# Fitting an antibody to a recombinase catalytic domain

How can antibody loops grip a surface that mixes acidic side chains, exposed aromatic rings and bare backbone? That was the problem posed by this site on a resolvase/invertase-type recombinase catalytic domain-containing protein from Eubacteriales. All structures and changes in binding described here were computed, with none measured in an experiment.

Target: MEKIKQAWIYCAIDAPEDTHGRLKEQFKRLYDYAEQGEFETIGSSSDCGSRPLMDRPGFRHFIEVAKKGRANVMLVINRNPLSYSSMQLAQIQAMAESLNVEIWSPQEGRIF

Starting antibody Fv: VH: QVQLQQPGTDLVKPGASVKLSCKASGYTFTSYSMHWVKQRPGQGLEWIGNIYPSVGKINQNEKFKNKATLTVDKSSSTAYMHLSSLTSEDSAVYYCAIKYRFAFYWGQGTTLTVSS VL: DIVMTQSQKFMSTSVGDRVSVTCKASQNVYNNVAWYQQKPGQSPKALIYSFGQRLSGVPDRFTGSGSGTDFTLTISDVQSEDLTEYFCEQSHALPLTFGGGTKLEIK

Modelled complex:
Amino acid sequence: MEKIKQAWIYCAIDAPEDTHGRLKEQFKRLYDYAEQGEFETIGSSSDCGSRPLMDRPGFRHFIEVAKKGRANVMLVINRNPLSYSSMQLAQIQAMAESLNVEIWSPQEGRIF
Amino acid sequence: QVQLQQPGTDLVKPGASVKLSCKASGYTFTSYSMHWVKQRPGQGLEWIGNIYPSVGKINQNEKFKNKATLTVDKSSSTAYMHLSSLTSEDSAVYYCAIKYRFAFYWGQGTTLTVSS
Amino acid sequence: DIVMTQSQKFMSTSVGDRVSVTCKASQNVYNNVAWYQQKPGQSPKALIYSFGQRLSGVPDRFTGSGSGTDFTLTISDVQSEDLTEYFCEQSHALPLTFGGGTKLEIK
């Protein structure tokens, strides 16, 4: 049975402002990746700064979208927008499992 | 290329029901949700809802919950919208559309006229 | 529901001019905005999607800008076939909502 992949593109940078167009660059790479993988891309959000992931407005919006069943995949450029901490990444994995969502990147494929 | 084929017109009487169709081709029907949009002159565009053909999941605008029922026939790659208890307010162009590459790709539209 | 407001219903312009159509969201929609062109008697045609990206086959004279709540579709070097109606759409939240439209007319 084929599973629909309802993808949300999440872009993030650690800088407090995106003065170099890095969010748009991440979006373009993820858009291209989604086309190749037949993801239905339904929306995107982004965050700037160093807040913990669960406090970021753009990421929290993805959680809301996922809870409503509108998306079941999050696309990120790599693990860095999520966290550099292995403990935080494990928490993110547990969250993804509880919401029945997958997290994918171009370089790694399915991260979680 | 994506094609969404809809009948051009339909004329119905108040109080009746109608089932509008949208035949899809040029893409994998079960990979994308099918959306329905109402357009009346002067009223703009209103999103009615969508349906995911593979699993039958529906998201629907609360405004249309008691008006429209969305279904699909996967074997014919056809989406349907059933409109009930028709009134003059239901006279409009109804589009089916898929959300592909973050934008809608629209069918031809069906002009529904409800007149006594 | 998120309200998408196009404050100008009509705009006058001339062939060769530069014109900007605006769209304001009632709340932050990030970059989840698309722009459509609709000619009389036709279905809408997508022009611009997230982050102002042009869809394939859309002329370079169409550019999109803005994020958050304020969005702009700019048409440089307006052609006669561009004198029609344009509207925005947000996909940040359900229900999906559309702007009321802006019709470009000959000056």
């Amino acid at each position: 049975m084929e599973k629909i992949k309802q993808a949300w593109i999440y872009c993030a940078i650690d800088a407090p402002e995106d003065t170099h167009g890095r969010l748009k660059e991440q979006f373009k790479r993820l858009y291209d990746y989604a086309e190749q993988g037949e993801f239905e891309t339904i929306g995107s959000s982004s965050d700037c700064g160093s807040r913990p992931l669960m406090d970021r407005p753009g990421f929290r919006h993805f959680i809301e979208v996922a809870k409503k069943g509108r998306a079941n995949v999050m696309l990120v450029i790599n693990r860095n927008p999520l966290s550099y901490s292995s403990m935080q990444l494990a928490q993110i994995q547990a969250m993804a499992e509880s919401l029945n969502v997958e997290i994918w990147s171009p370089q790694e494929g399915r991260i979680f | 290329q994506v094609q969404l084929q809809q009948p051009g017109t339909d004329l119905v009487k108040p109080g009746a029901s109608v089932k509008l169709s949208c035949k899809a081709s040029g893409y994998t029907f079960t990979s994308y949700s099918m959306h329905w949009v109402k357009q009346r002159p002067g009223q703009g565009l209103e999103w009615i809802g969508n349906i995911y053909p593979s699993v039958g999941k529906i998201n629907q605008n609360e405004k249309f919950k008691n008006k429209a029922t969305l279904t699909v026939d996967k074997s014919s790659s056809t989406a349907y919208m059933h409109l009930s208890s028709l009134t003059s307010e239901d006279s409009a162009v109804y589009y089916c559309a898929i959300k592909y590459r973050f934008a809608f790709y629209w069918g031809q539209g069906t002009t529904l006229t409800v007149s006594s | 529901d998120i309200v998408m407001t196009q404050s100008q219903k009509f705009m006058s312009t001339s062939v060769g001019d530069r014109v900007s159509v605006t769209c304001k969201a009632s709340q932050n929609v990030y970059n989840n905005v698309a722009w459509y062109q609709q000619k009389p008697g036709q279905s809408p045609k997508a022009l611009i999607y997230s982050f102002g990206q042009r869809l394939s086959g859309v002329p370079d004279r169409f550019t999109g800008s803005g994020s958050g709540t304020d969005f702009t579709l700019t048409i440089s070097d307006v052609q006669s076939e561009d004198l029609t109606e344009y509207f925005c759409e947000q996909s940040h939240a359900l229900p999906l909502t559309f702007g009321g439209g802006t019709k470009l007319e000959i000056k």

Numbering runs sequentially along each chain. Antibody residues are labelled heavy or light, and unlabelled residues belong to the target. Each variant was compared with its parent, the best design up to that point.

## Heavy T30→I/S31→K

In CDR-H1, heavy T30 grazed E2 and I4, while heavy S31 only brushed E38 and E40. The variant ranked far higher and became the parent.

Heavy I30 rested against E2, and heavy K31 hydrogen-bonded to the backbone of A34, G37 and F39. Lysine's positive tip probably suited the carbonyls exposed at this helix end, though the two substitutions shared the credit.

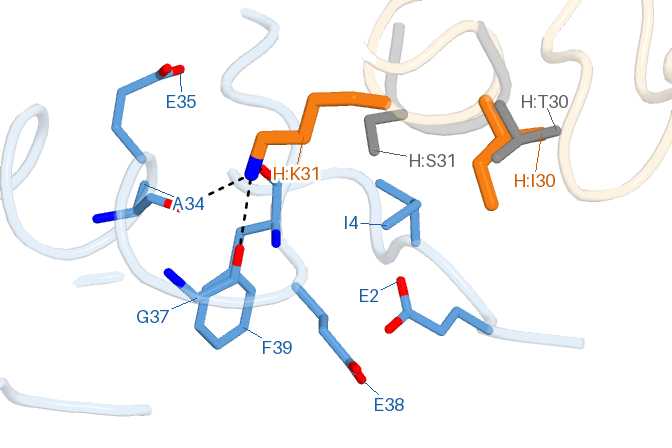
Heavy T30→I/S31→K near A34, G37 and F39, with old side chains gray (overlaid on the new pose), new ones orange and target residues blue. Throughout, dashed lines are the polar contacts of just the one model drawn; the discussion ignores those that don't recur across predictions.

## Heavy I30→L/K31→L/S54→Y

These substitutions replaced the heavy I30 contact with E2, the backbone-binding heavy K31, and heavy S54, which lay against I4 from CDR-H2. Predicted binding was far weaker, so the parent stayed.

The variant could not be placed reliably on the target. Leucine cannot make lysine's side-chain hydrogen bonds, but the other substitutions may also have hurt.

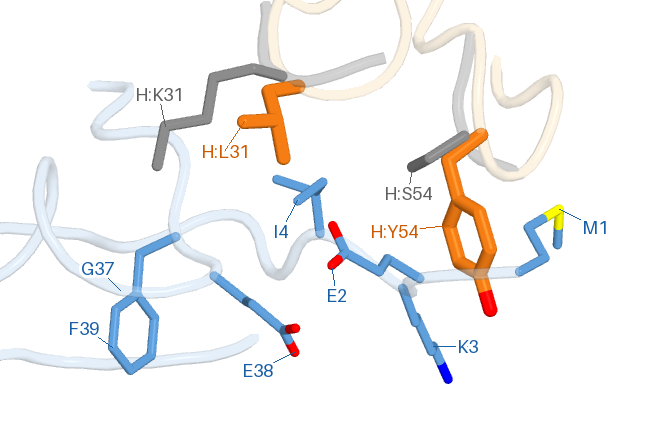
Heavy K31→L/S54→Y overlaid on the parent's pose, near E2, I4, G37 and F39.

## Heavy Y32→T/F102→M and light L94→M

Heavy Y32 hydrogen-bonded to E35, and light L94 leaned on R70. In CDR-H3, heavy F102 touched I9, F27, Y31 and the T41–G43 stretch. The combination ranked lower and was dropped.

Heavy T32 bonded to E40 instead, heavy M102 kept only T41–G43, and light M94 still met R70. Losing either the E35 bond or the aromatic packing could have been responsible.

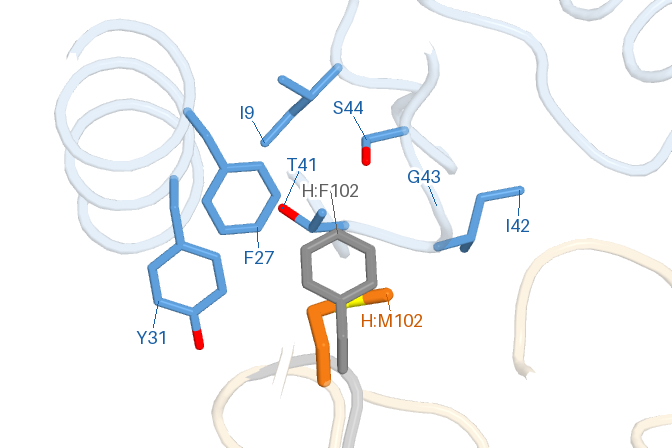
Heavy F102→M beside F27, Y31 and T41–G43.

## Heavy Y32→R

Here the tyrosine that hydrogen-bonded to E35 was replaced on its own. Predicted binding grew stronger, making this the new parent.

Heavy R32 formed a salt bridge with E35. A positive partner likely suited the glutamate better than a neutral hydroxyl had.

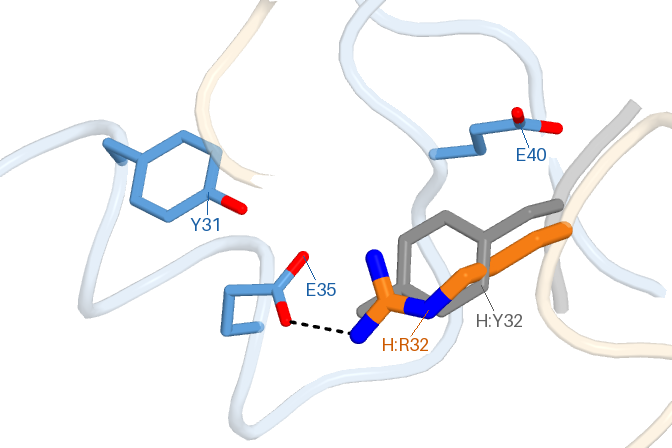
Heavy Y32→R with Y31, E35 and E40.

## Light F51→A

From CDR-L2, light F51 lay across L23, K24 and F27 on a target helix. With alanine there, the design ranked far lower and was discarded.

Light A51 made no lasting contact, and the pose shifted, costing heavy K57 its bond to the G69 backbone. The ring had apparently helped seat the whole antibody.

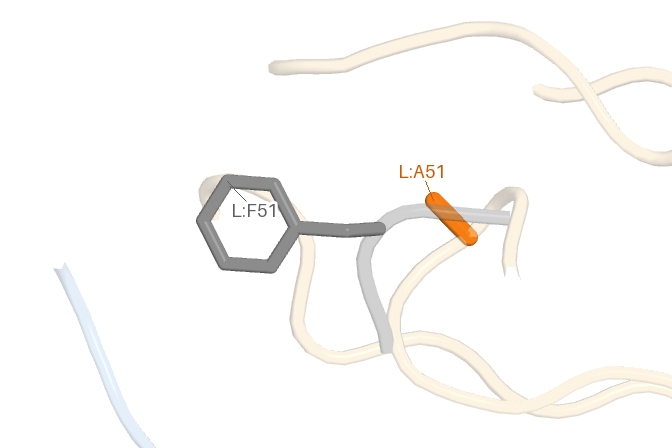
Light F51→A, with the parent overlaid on the new pose.

## Heavy R101→T

Heavy R101 rested on Y31 and bonded to it through its own backbone. The ranking was essentially unchanged, and arginine stayed.

Threonine still touched Y31, though the hydrogen bond disappeared. Neither that bond nor the charge seemed essential.

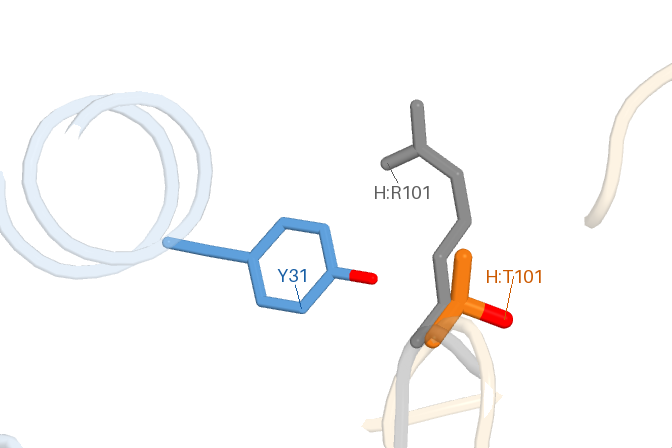
Heavy R101→T next to Y31.

## Heavy S33→K/F102→L

Heavy S33 held E40 through both backbone and side chain, while heavy F102 covered F27, Y31 and T41–G43. This pair gave far weaker predicted binding and was rejected.

Heavy K33 bonded to Q6 rather than E40, heavy L102 lost Y31, and heavy K31 lost its backbone partners. A long side chain in place of serine may have dislodged CDR-H1, although leucine's role was not separated.

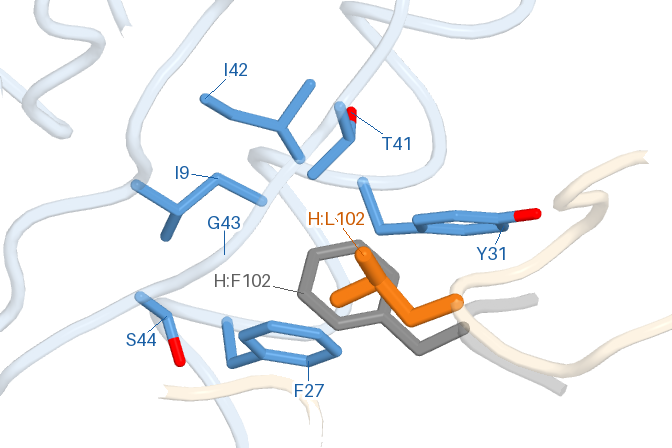
Heavy F102→L among F27, Y31 and T41–G43.

## Heavy S54→R and light H92→G

Heavy S54 touched I4. In CDR-L3, light H92 contacted W8 and hydrogen-bonded to S44, H61 and R70. The variant ranked about level with the parent, which was kept.

Heavy R54 formed salt bridges with E2 and E38, while light G92 held H61 and R70 through its backbone alone. A gain may have offset a loss, or neither mattered much.

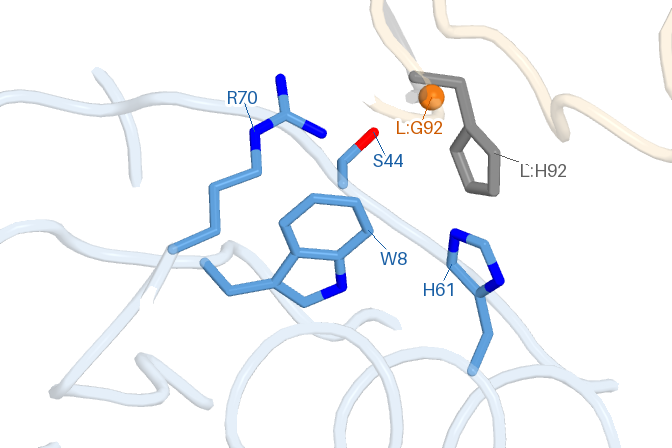
Light H92→G near W8, S44, H61 and R70.

## Heavy R101→K/F102→M and light Y30→F

Heavy R101 met Y31, heavy F102 spanned F27, Y31 and T41–G43, and light Y30 in CDR-L1 lay against S45 and G58. Together the substitutions ranked higher, and all were carried forward.

Heavy K101 preserved the Y31 contacts, and heavy M102 touched only T41 and I42. Light F30 added P57 and H61, while heavy K31 gained a bond to the E35 backbone. Broader packing by light F30 may have helped, but no substitution was isolated.

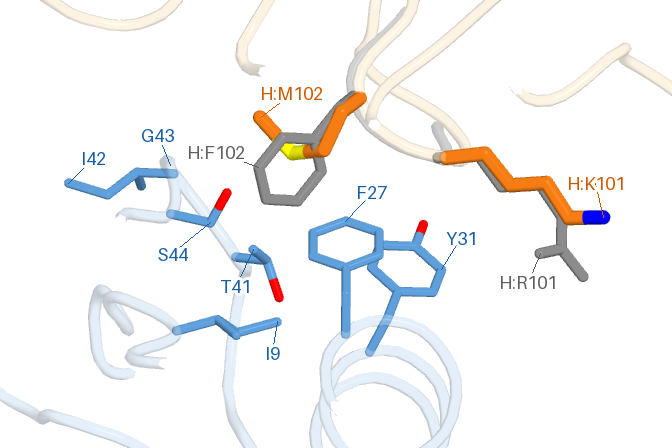
Heavy R101→K/F102→M beside Y31, T41 and I42.

## Light N32→G

Light N32 hydrogen-bonded to the backbone and side chain of S44. Predicted binding hardly moved, and the parent remained.

Glycine made no persistent contact. The lost bonds perhaps offered little over bonds to water.

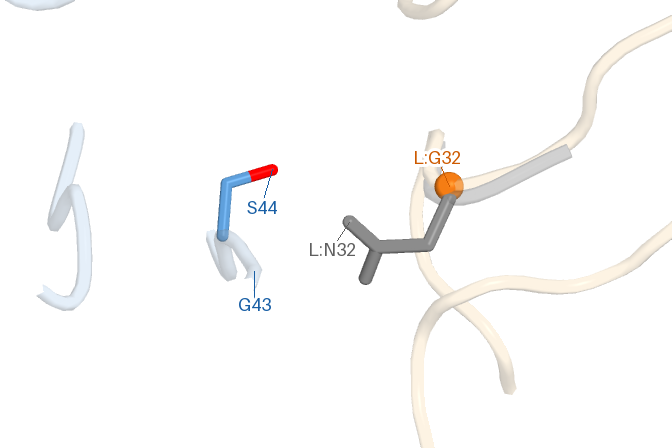
Light N32→G by G43 and S44.

## Light F51→L

Leucine, also hydrophobic, replaced the ring lying on L23, K24 and F27. The result ranked far lower and was set aside.

Like alanine, leucine failed to maintain contact with the target. This patch seemed to need phenylalanine's reach and flat face, beyond mere hydrophobicity.

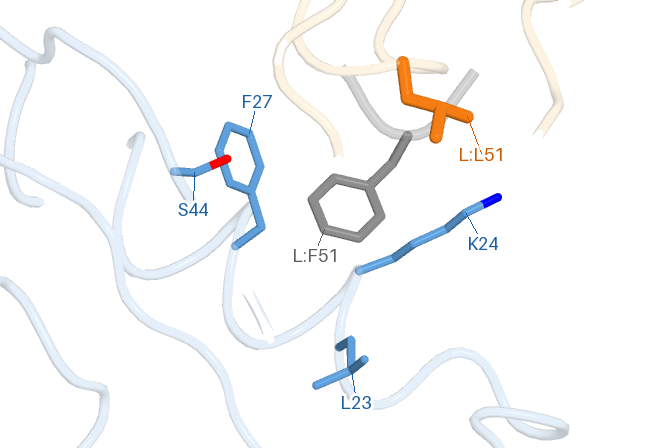
Light F51→L with L23, K24 and F27.

## Heavy S54→T and light A93→V

Heavy S54 touched I4 and bonded to its backbone, whereas light A93 scarcely reached R70. With no real change in ranking, the parent was retained.

Heavy T54 only skimmed I4, and light V93 brushed H61 and R70. Both positions appeared peripheral.

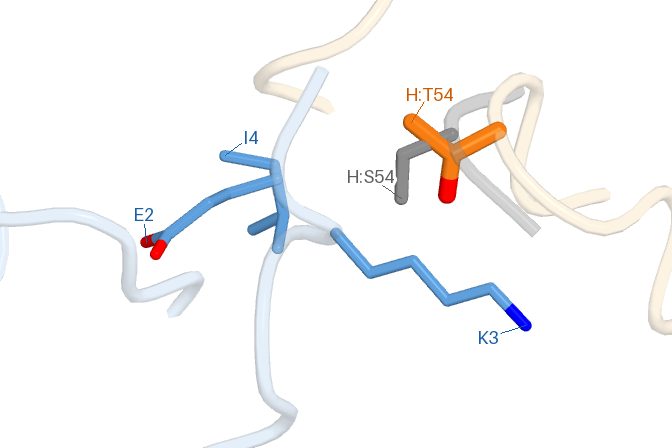
Heavy S54→T near E2, K3 and I4.

## Heavy K31→S/R32→Y and light F30→Y

Restoring these starting residues removed the backbone-binding heavy K31, the heavy R32 salt bridge to E35, and light F30, which covered S45, P57, G58 and H61. Predicted binding became far weaker, and the reversions were not kept.

Heavy S31 grazed E40 and heavy Y32 lay against it. Light Y30 bonded to the G58 backbone but lost P57 and H61. Removing both positive CDR-H1 residues from an acidic patch probably contributed.

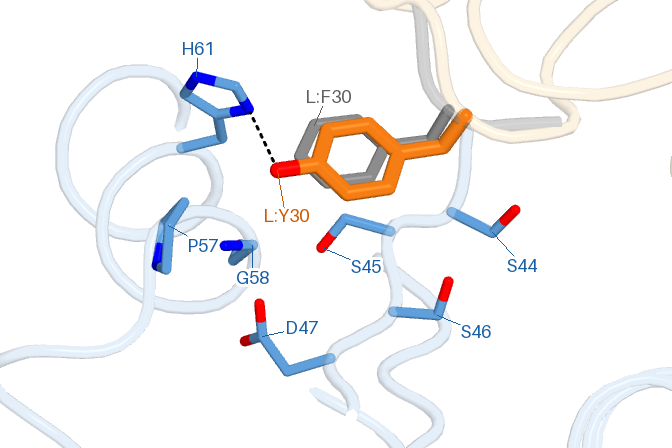
Light F30→Y near S45, P57, G58 and H61.

## Light N32→T

Threonine replaced the asparagine that hydrogen-bonded to S44. The two designs ranked about equally, leaving the parent in place.

Light T32 touched S44 without hydrogen-bonding to it. As with glycine, those bonds looked dispensable.

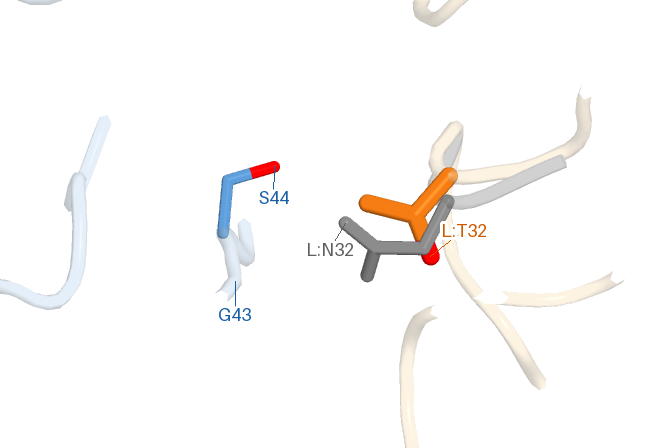
Light N32→T beside G43 and S44.

## Heavy K31→S

This single substitution removed the lysine bonded to the backbone of A34, E35, G37 and F39. The variant ranked lower and was not adopted.

Serine made only glancing contact with I4 and E40. This isolated lysine's contribution, which most likely came from reaching carbonyls that serine could not.

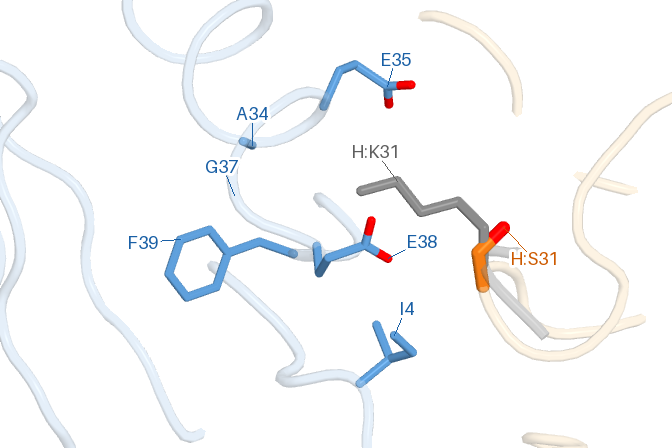
Heavy K31→S near A34, E35, G37 and F39.

## The best design

The best design combined heavy T30→I/S31→K/Y32→R/R101→K/F102→M with light Y30→F. It ranked far higher than the starting antibody, with a confidently predicted interface.

Final Fv: VH: QVQLQQPGTDLVKPGASVKLSCKASGYTFIKRSMHWVKQRPGQGLEWIGNIYPSVGKINQNEKFKNKATLTVDKSSSTAYMHLSSLTSEDSAVYYCAIKYKMAFYWGQGTTLTVSS VL: DIVMTQSQKFMSTSVGDRVSVTCKASQNVFNNVAWYQQKPGQSPKALIYSFGQRLSGVPDRFTGSGSGTDFTLTISDVQSEDLTEYFCEQSHALPLTFGGGTKLEIK

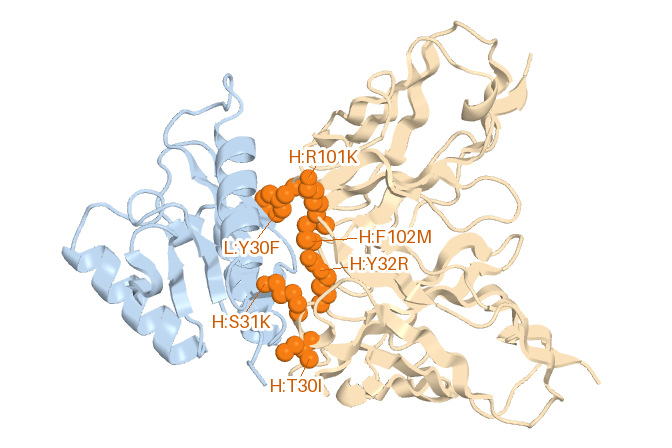
The final complex, with the target pale blue, the antibody pale orange and substituted side chains as orange spheres.

## What this target wants

The predictions favored long, positive side chains at heavy K31, for the backbone around A34–F39, and heavy R32, for E35. They also strongly favored the aromatic light F51 against L23, K24 and F27.

Evidence from combined substitutions, which was less direct, supported a small hydrogen-bonding heavy S33 at E40 and light F30 over P57 and H61. Heavy M102 appeared in both higher- and lower-ranked variants, so its own value remained unclear. Heavy positions 54 and 101 and light position 32 tolerated several side chains.

The modelled results argued against shortening heavy K31, replacing light F51 with an aliphatic residue, or assuming that any positive charge near a glutamate will strengthen binding.